The target is demethylmenaquinone methyltransferase from an Acidobacteriota bacterium.

Target sequence: MSGYSYSTGEKQWADRMRAMFGSIARRYDLLNHLLSLNTDRYWRKVCVREVLRRTADAGPRVLDLGCGTADLSLAFPASSRVFAGDFSLPMLKMAKRKIRGAGIGRCVALLAADALMLPFEDAVFDAVVSAFVVRNLANRAAGVSEMKRVLRPGGLVGILDFGMPAMPLLGGLYRFYFFQVLPRIGRLVSEVSDAYRYLPQSVGEFPGPEALVRELEQAGFLEVQASSLTGGIAVLWTGRVPGGGFPGPAVPACRPRSL

Starting nanobody, numbered sequentially along its chain: QVQLQESGGGLVQAGGSLRLSCTTSGFTVSDAALSWFRQAPGEEREFVGRISFFGSRTRYADSVKGRFTISRDNAKNTFYLQMNSLKTEDTAVYYCAASLLDELLEYWGQGTQVTVSS

Predicted structure:
Amino acid sequence: MSGYSYSTGEKQWADRMRAMFGSIARRYDLLNHLLSLNTDRYWRKVCVREVLRRTADAGPRVLDLGCGTADLSLAFPASSRVFAGDFSLPMLKMAKRKIRGAGIGRCVALLAADALMLPFEDAVFDAVVSAFVVRNLANRAAGVSEMKRVLRPGGLVGILDFGMPAMPLLGGLYRFYFFQVLPRIGRLVSEVSDAYRYLPQSVGEFPGPEALVRELEQAGFLEVQASSLTGGIAVLWTGRVPGGGFPGPAVPACRPRSL
Amino acid sequence: QVQLQESGGGLVQAGGSLRLSCTTSGFTVSDAALSWFRQAPGEEREFVGRISFFGSRTRYADSVKGRFTISRDNAKNTFYLQMNSLKTEDTAVYYCAASLLDELLEYWGQGTQVTVSS
Repeated sequence: MSGYSYSTGEKQWADRMRAMFGSIARRYDLLNHLLSLNTDRYWRKVCVREVLRRTADAGPRVLDLGCGTADLSLAFPASSRVFAGDFSLPMLKMAKRKIRGAGIGRCVALLAADALMLPFEDAVFDAVVSAFVVRNLANRAAGVSEMKRVLRPGGLVGILDFGMPAMPLLGGLYRFYFFQVLPRIGRLVSEVSDAYRYLPQSVGEFPGPEALVRELEQAGFLEVQASSLTGGIAVLWTGRVPGGGFPGPAVPACRPRSL
Repeated sequence: QVQLQESGGGLVQAGGSLRLSCTTSGFTVSDAALSWFRQAPGEEREFVGRISFFGSRTRYADSVKGRFTISRDNAKNTFYLQMNSLKTEDTAVYYCAASLLDELLEYWGQGTQVTVSS
């Protein structure tokens, strides 16, 4: 149960998102693959690589915010200590199964968490990552503020989400696929039809890369960058909390335990 | 078996103080984030405050900030809610709840009644 004081509109939005993602949890990976044309694994690898390259710690503490079925969490190596949070119980159940199936070489701990009021101290994490979540937050400014709060000084945020390609032909083909083909496929599968309609529309309505750069800067992040992936179909935003980096943990655990 | 049990509720006069305890078992206290909630008759459950994993940071609802303090005693596996300058609107059933790593649901106590008389 979250302690965040939702406005009426924020509550309605959060409830709608929880219900929709809960209803599609079993098909969530299929939806991600269709939306990304099966390039989402590559984008997650790029996100992980960039975060690890830019952190000072060999075994960083990482928060995967809005982890869904844990694909981004599972892309981190065993030397990383990953905490994976989501508000959707159906998503977390699928994540738990997927983590068990990935074997004992992963250090991922799951929890139920509201991105708008995280149950962590200030300055706990070396990095916060979030994939395909930020566009769905009931209050993006509150979510970004919480990401910054739990990051150590010098810590890194990595946000991965869809964009709209700038290249004329790629952009045109992508927009045709996204807005014409996917919704029609969704009508054929009534169980997930709302998600097939919502997800393409939410990408089209999401602010462009520059807008989220400004939002991160307004929250106080430095070195904010937006990197286009696969011709702009996805964007990776990165930013750093002001100040010096913390010393990393001495020895990473194979499975995250008490902090 | 994870268990939480509140205690220390009762009747107190406005302006008074009361300390609630949440005794826990079945988990390591340092692995948990503990929250206090309250529910007045006919109202929805309201967040009161939280102590974060490892006990360094507390957060409070605006209605209680400055009057209530959350703490823990790891040796006793117990969390506390110190309530000062009590008001009649603080009358409610108070619940503790724990969020644990690798547990998908929050665990809840049964609640303890706090009644503040004028």

Each effect reported here rests on a structure prediction model's score for the interface, so structures and outcomes alike are computed, not measured.

## Alanine at 52

With alanine in place of Ser52, in the binder's CDR2, the variant is superior to the starting design by the score. Both side chains rest against target Phe120, but binder Phe53 gains a backbone hydrogen bond with target Glu121, and binder Phe54 reaches target Val124. Removing a hydroxyl beside a nonpolar ring may help the loop settle. This variant becomes the baseline.

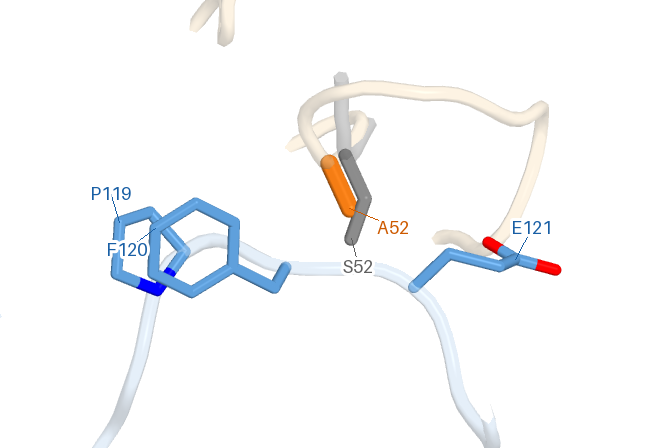
Alanine (orange) in place of binder Ser52 (gray), with target Pro119, Phe120 and Glu121 in blue. The close-ups each come from a single predicted structure, whose polar contacts are dashed; the text goes by what most predictions agree on, which may be fewer bonds.

## Leucine at 54

Leucine in place of Phe54, also in CDR2, has a negative predicted effect. The phenylalanine ring spans a hydrophobic patch of target Phe83, Phe120, Val124, Val251 and Pro252. Leucine retains part of it but loses Phe83 and Val124, which suggests that hydrophobicity is not enough without the ring's breadth. Phe54 stays.

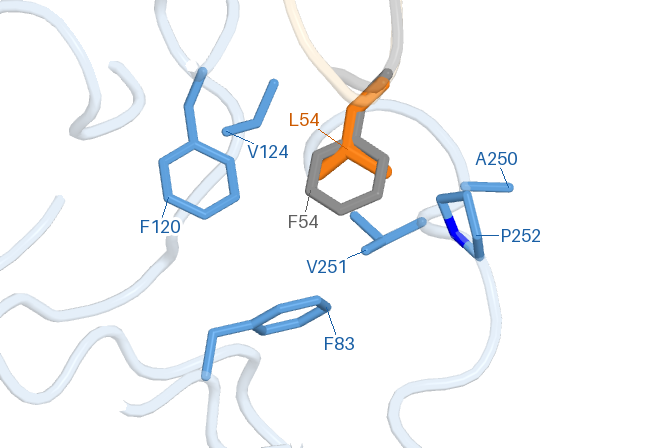
Leucine in place of Phe54, with target Phe83, Phe120, Val124, Val251 and Pro252.

## Glycine at 52

The variant with glycine in place of Ala52 is inferior by the score. Glycine makes a backbone hydrogen bond to target Glu121 but gives up the packing on Phe120, and binder Phe53 loses its backbone bond with target Pro119. The alanine methyl probably both fills space and restrains the loop, and it is retained.

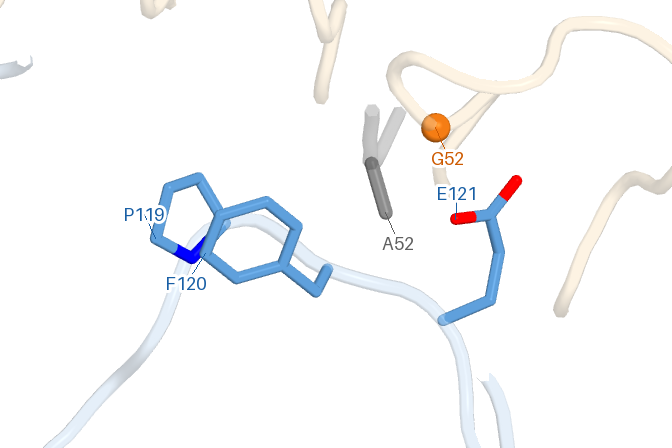
Glycine in place of Ala52, with target Pro119, Phe120 and Glu121.

## Lysine at 54

For lysine in place of Phe54, the predicted effect is negative. Lysine abandons all of the ring's partners and touches only target Ala250, while binder Phe53 loses its backbone bond with target Glu121. A flexible, charged side chain is presumably a poor match for this nonpolar patch, and the baseline stands.

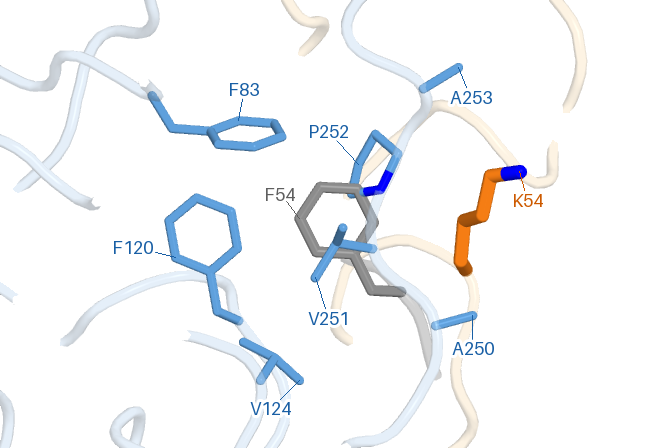
Lysine in place of Phe54, with target Phe83, Phe120, Val124 and Ala250 through Ala253.

## Valine at 102

Valine in place of Asp102, in CDR3, is far inferior by the score. In the baseline, the aspartate lies against target Ala109 and hydrogen-bonds to the backbone of Leu110 through both its own backbone and its side chain. The variant has no reliably predicted binding arrangement, so its contacts cannot be read. Valine's inability to make the side-chain bond is a plausible cause.

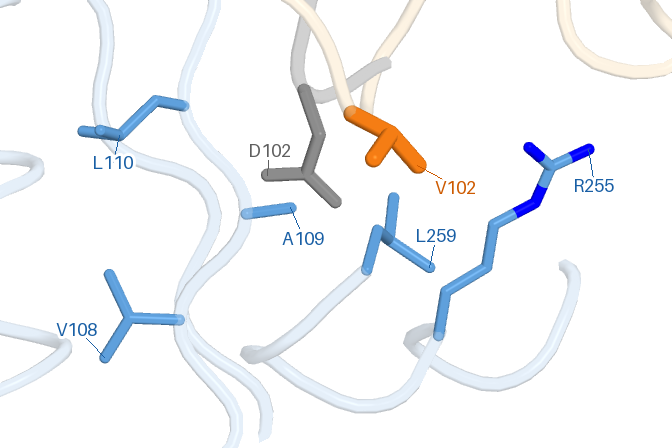
Valine in place of Asp102, with target Val108, Ala109, Leu110, Arg255 and Leu259.

## Isoleucine at 102

The predicted effect of isoleucine in place of Asp102 is strongly negative. The binder again cannot be placed with confidence. A larger nonpolar surface apparently does not make up for the carboxylate's bond to the backbone of target Leu110, and Asp102 remains.

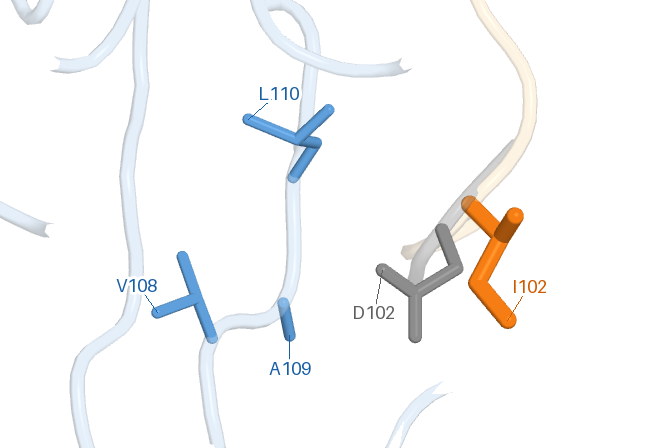
Isoleucine in place of Asp102, with target Val108, Ala109 and Leu110.

## Tryptophan at 53

Tryptophan in place of Phe53, in CDR2, gives a variant far inferior to the baseline by the score. Phe53 nestles against target Leu111, Pro119 and Phe120, while its backbone pairs with those of Pro119 and Glu121. With tryptophan, no trustworthy complex emerges. The site may fit a phenyl ring too closely to accept the larger indole, and the change is dropped.

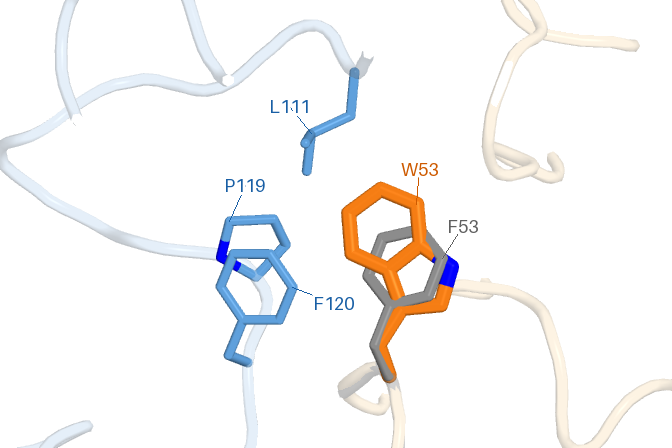
Tryptophan in place of Phe53, with target Leu111, Pro119 and Phe120.

## Histidine at 50

Histidine in place of Arg50, in CDR2, leaves the score about level. Histidine keeps the contact with target Pro119 and adds Met117, while binder Trp108 parts from target Met1. Arginine's length and charge seem dispensable here, but with no clear gain the baseline keeps Arg50.

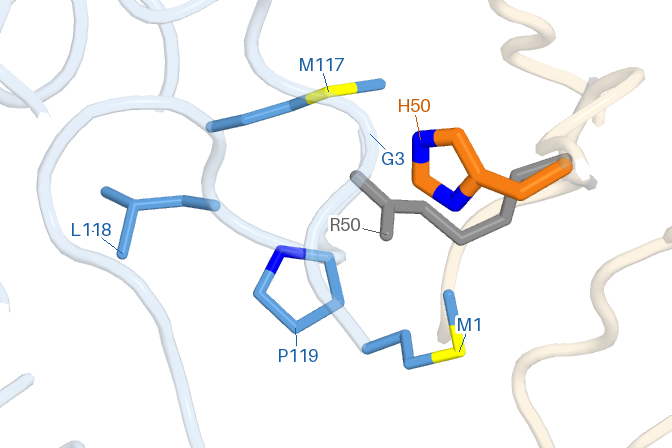
Histidine in place of Arg50, with target Met1, Gly3, Met117, Leu118 and Pro119.

## Tyrosine at 57

With tyrosine in place of Arg57, in CDR2, the predicted effect is roughly neutral. Arginine makes a backbone hydrogen bond to target Glu121 and a salt bridge with Asp122, but lies near the like charge of Arg149. Tyrosine trades these for packing against Glu121 and Arg149, so relief from repulsion may offset the lost bonds. The contacts that arrived with Ala52 also disappear, a caution against crediting them alone for that gain. Arg57 stays.

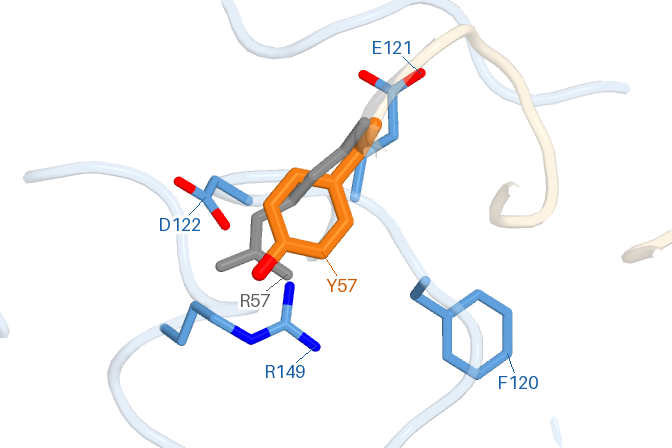
Tyrosine in place of Arg57, with target Phe120, Glu121, Asp122 and Arg149.

## Glycine at 53

Glycine in place of Phe53 has a large negative predicted effect. No side chain remains to cover target Leu111, Pro119 and Phe120, and the modelled complex is too uncertain to interpret. Glycine could in principle make the same backbone bonds, so this result and the tryptophan one together suggest that a ring of the proper size holds the segment in position.

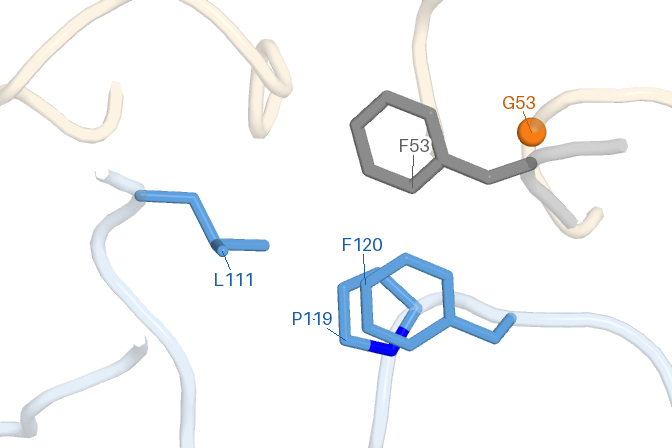
Glycine in place of Phe53, with target Leu111, Pro119 and Phe120.

## Phenylalanine at 102

By the score, phenylalanine in place of Asp102 is far inferior. The aspartate's contacts with target Ala109 and Leu110 give way to a prediction with no dependable placement. Aromatic and branched replacements thus fare alike, pointing to a need for a compact hydrogen-bond acceptor, although they do not separate charge from polarity or shape. The baseline is unchanged.

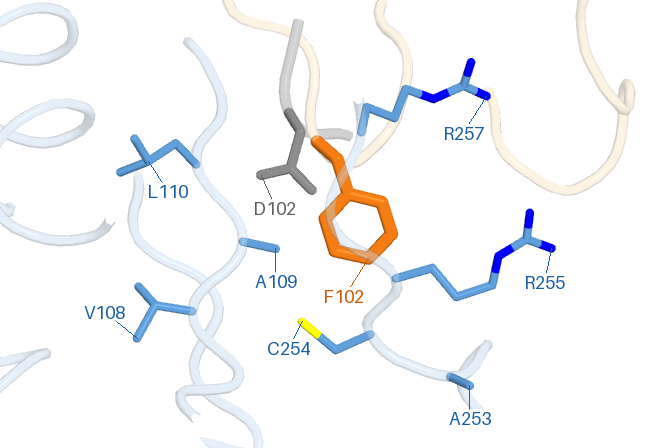
Phenylalanine in place of Asp102, with target Val108, Ala109, Leu110, Arg255 and Arg257.

## Methionine at 54

The predicted effect is negative for methionine in place of Phe54. Of the target patch under the ring, methionine keeps only Pro252. Like leucine and lysine, it fails to reach Phe83 and Val124, supporting the inference that this surface suits a broad, flat side chain. Phe54 is kept.

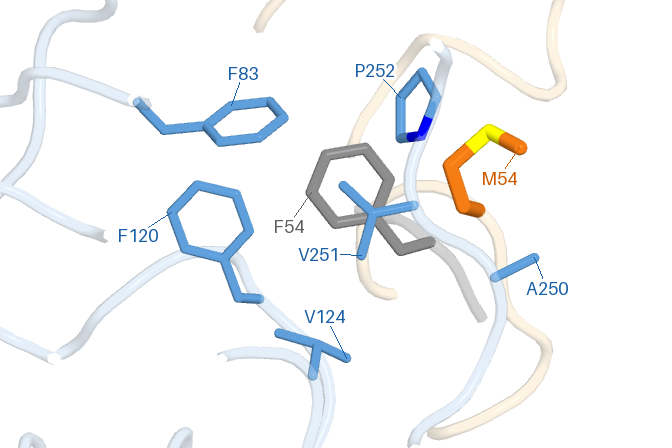
Methionine in place of Phe54, with target Phe83, Phe120, Val124, Val251 and Pro252.

## Isoleucine at 104

Isoleucine in place of Leu104, in CDR3, is superior by the score. It keeps the contacts with Leu89, Leu92 and Lys93 on a target helix and Leu110 on a strand, giving up Lys96. Next door, binder Glu103 gains a backbone hydrogen bond with target Leu110. Branching nearer the main chain favors extended conformations, which may align CDR3 with that strand. Ile104 joins Ala52 in the baseline.

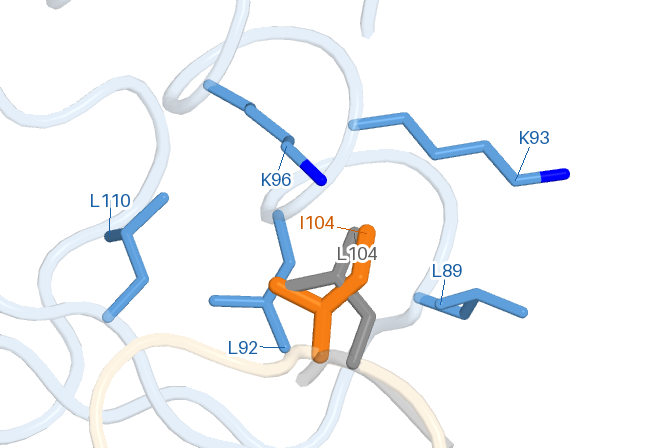
Isoleucine in place of Leu104, with target Leu89, Leu92, Lys93, Lys96 and Leu110.

## Tyrosine at 59

Tyrosine in place of Arg59, in CDR2, has a negative predicted effect. Arginine leans on target Met117 and forms a salt bridge with Glu146, though it sits close to the positive Arg149. Tyrosine keeps Met117 and exchanges the charged interactions for a hydrogen bond to Arg149. The trade looks reasonable, and the contacts alone do not explain the decline. The change is not kept.

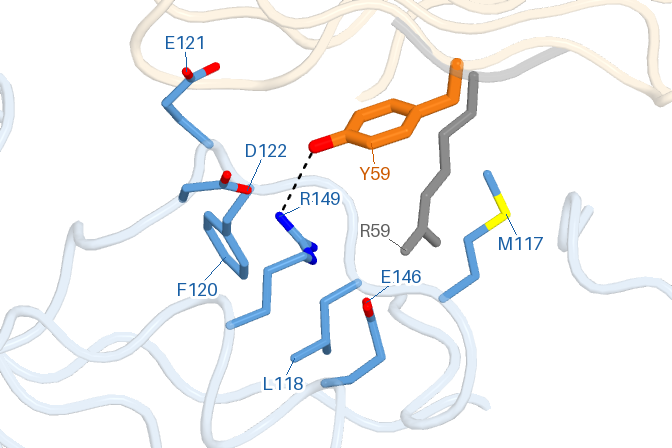
Tyrosine in place of Arg59, with target Met117, Glu146 and Arg149 among the residues drawn.

## Glycine at 105

With glycine in place of Leu105, in CDR3, the variant is far inferior by the score. Leucine rests on target Leu89, which glycine only grazes, and the backbone bond between binder Glu103 and target Leu110 is lost. Less packing and more flexibility probably unsettle the neighboring stretch of the loop. Leu105 remains.

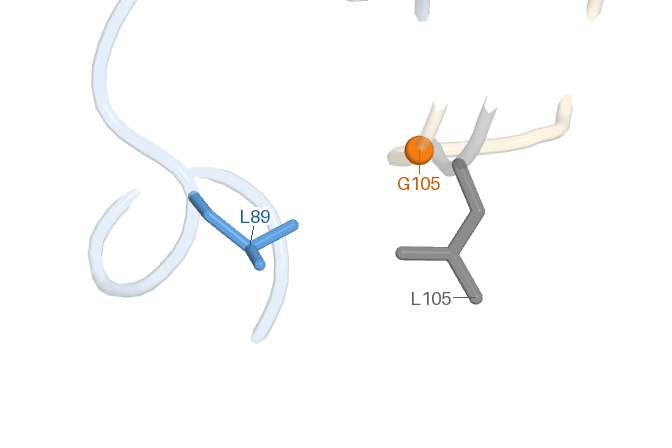
Glycine in place of Leu105, with target Leu89.

## Phenylalanine at 59

The predicted effect of phenylalanine in place of Arg59 is positive. The ring lies against target Met117 and Arg149, removing both the salt bridge with Glu146 and the like-charge pairing, while binder Arg57 ceases to pack against Arg149. Tyrosine also removes the charge yet is inferior, so relief from repulsion cannot be the whole reason. The rings differ only by a hydroxyl, which may hinder packing or be costly to shield from water. Phe59 is carried forward.

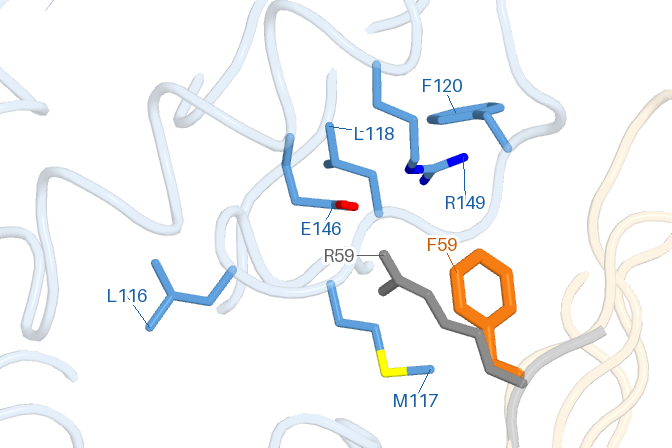
Phenylalanine in place of Arg59, with target Met117, Phe120, Glu146 and Arg149 among the residues drawn.

## The resulting design

The best design has alanine in place of Ser52, phenylalanine in place of Arg59 and isoleucine in place of Leu104. It is far superior to the starting nanobody by the score, and its interface is predicted with moderate confidence.

Final sequence: QVQLQESGGGLVQAGGSLRLSCTTSGFTVSDAALSWFRQAPGEEREFVGRIAFFGSRTFYADSVKGRFTISRDNAKNTFYLQMNSLKTEDTAVYYCAASLLDEILEYWGQGTQVTVSS

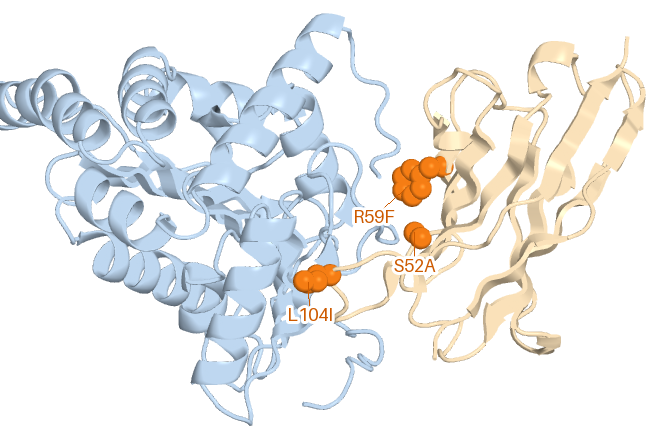
The whole final complex, with the target pale blue, the binder pale orange and the changed side chains Ala52, Phe59 and Ile104 as orange spheres.

## What the target asks of a binder

In CDR2, the predictions favor closely fitted nonpolar side chains: alanine at 52 against target Phe120, phenylalanine at 53 on Leu111, Pro119 and Phe120, phenylalanine at 54 across Phe83, Phe120 and Val124, and phenylalanine at 59 against Met117 and Arg149. Binder positions 50 and 57 appear more permissive, each tolerating the one alternative tried.

In CDR3, they favor hydrogen bonding to the backbone of target Leu110, with aspartate at 102, supported by isoleucine at 104 and leucine at 105 against the helix bearing target Leu89.

They disfavor glycine at binder positions 52, 53 and 105, tryptophan at 53, the nonaromatic side chains tried at 54, tyrosine at 59 and hydrophobic replacements at 102. Shape appears to matter as much as chemical class, since even moving a methyl branch or adding a hydroxyl alters the predicted outcome.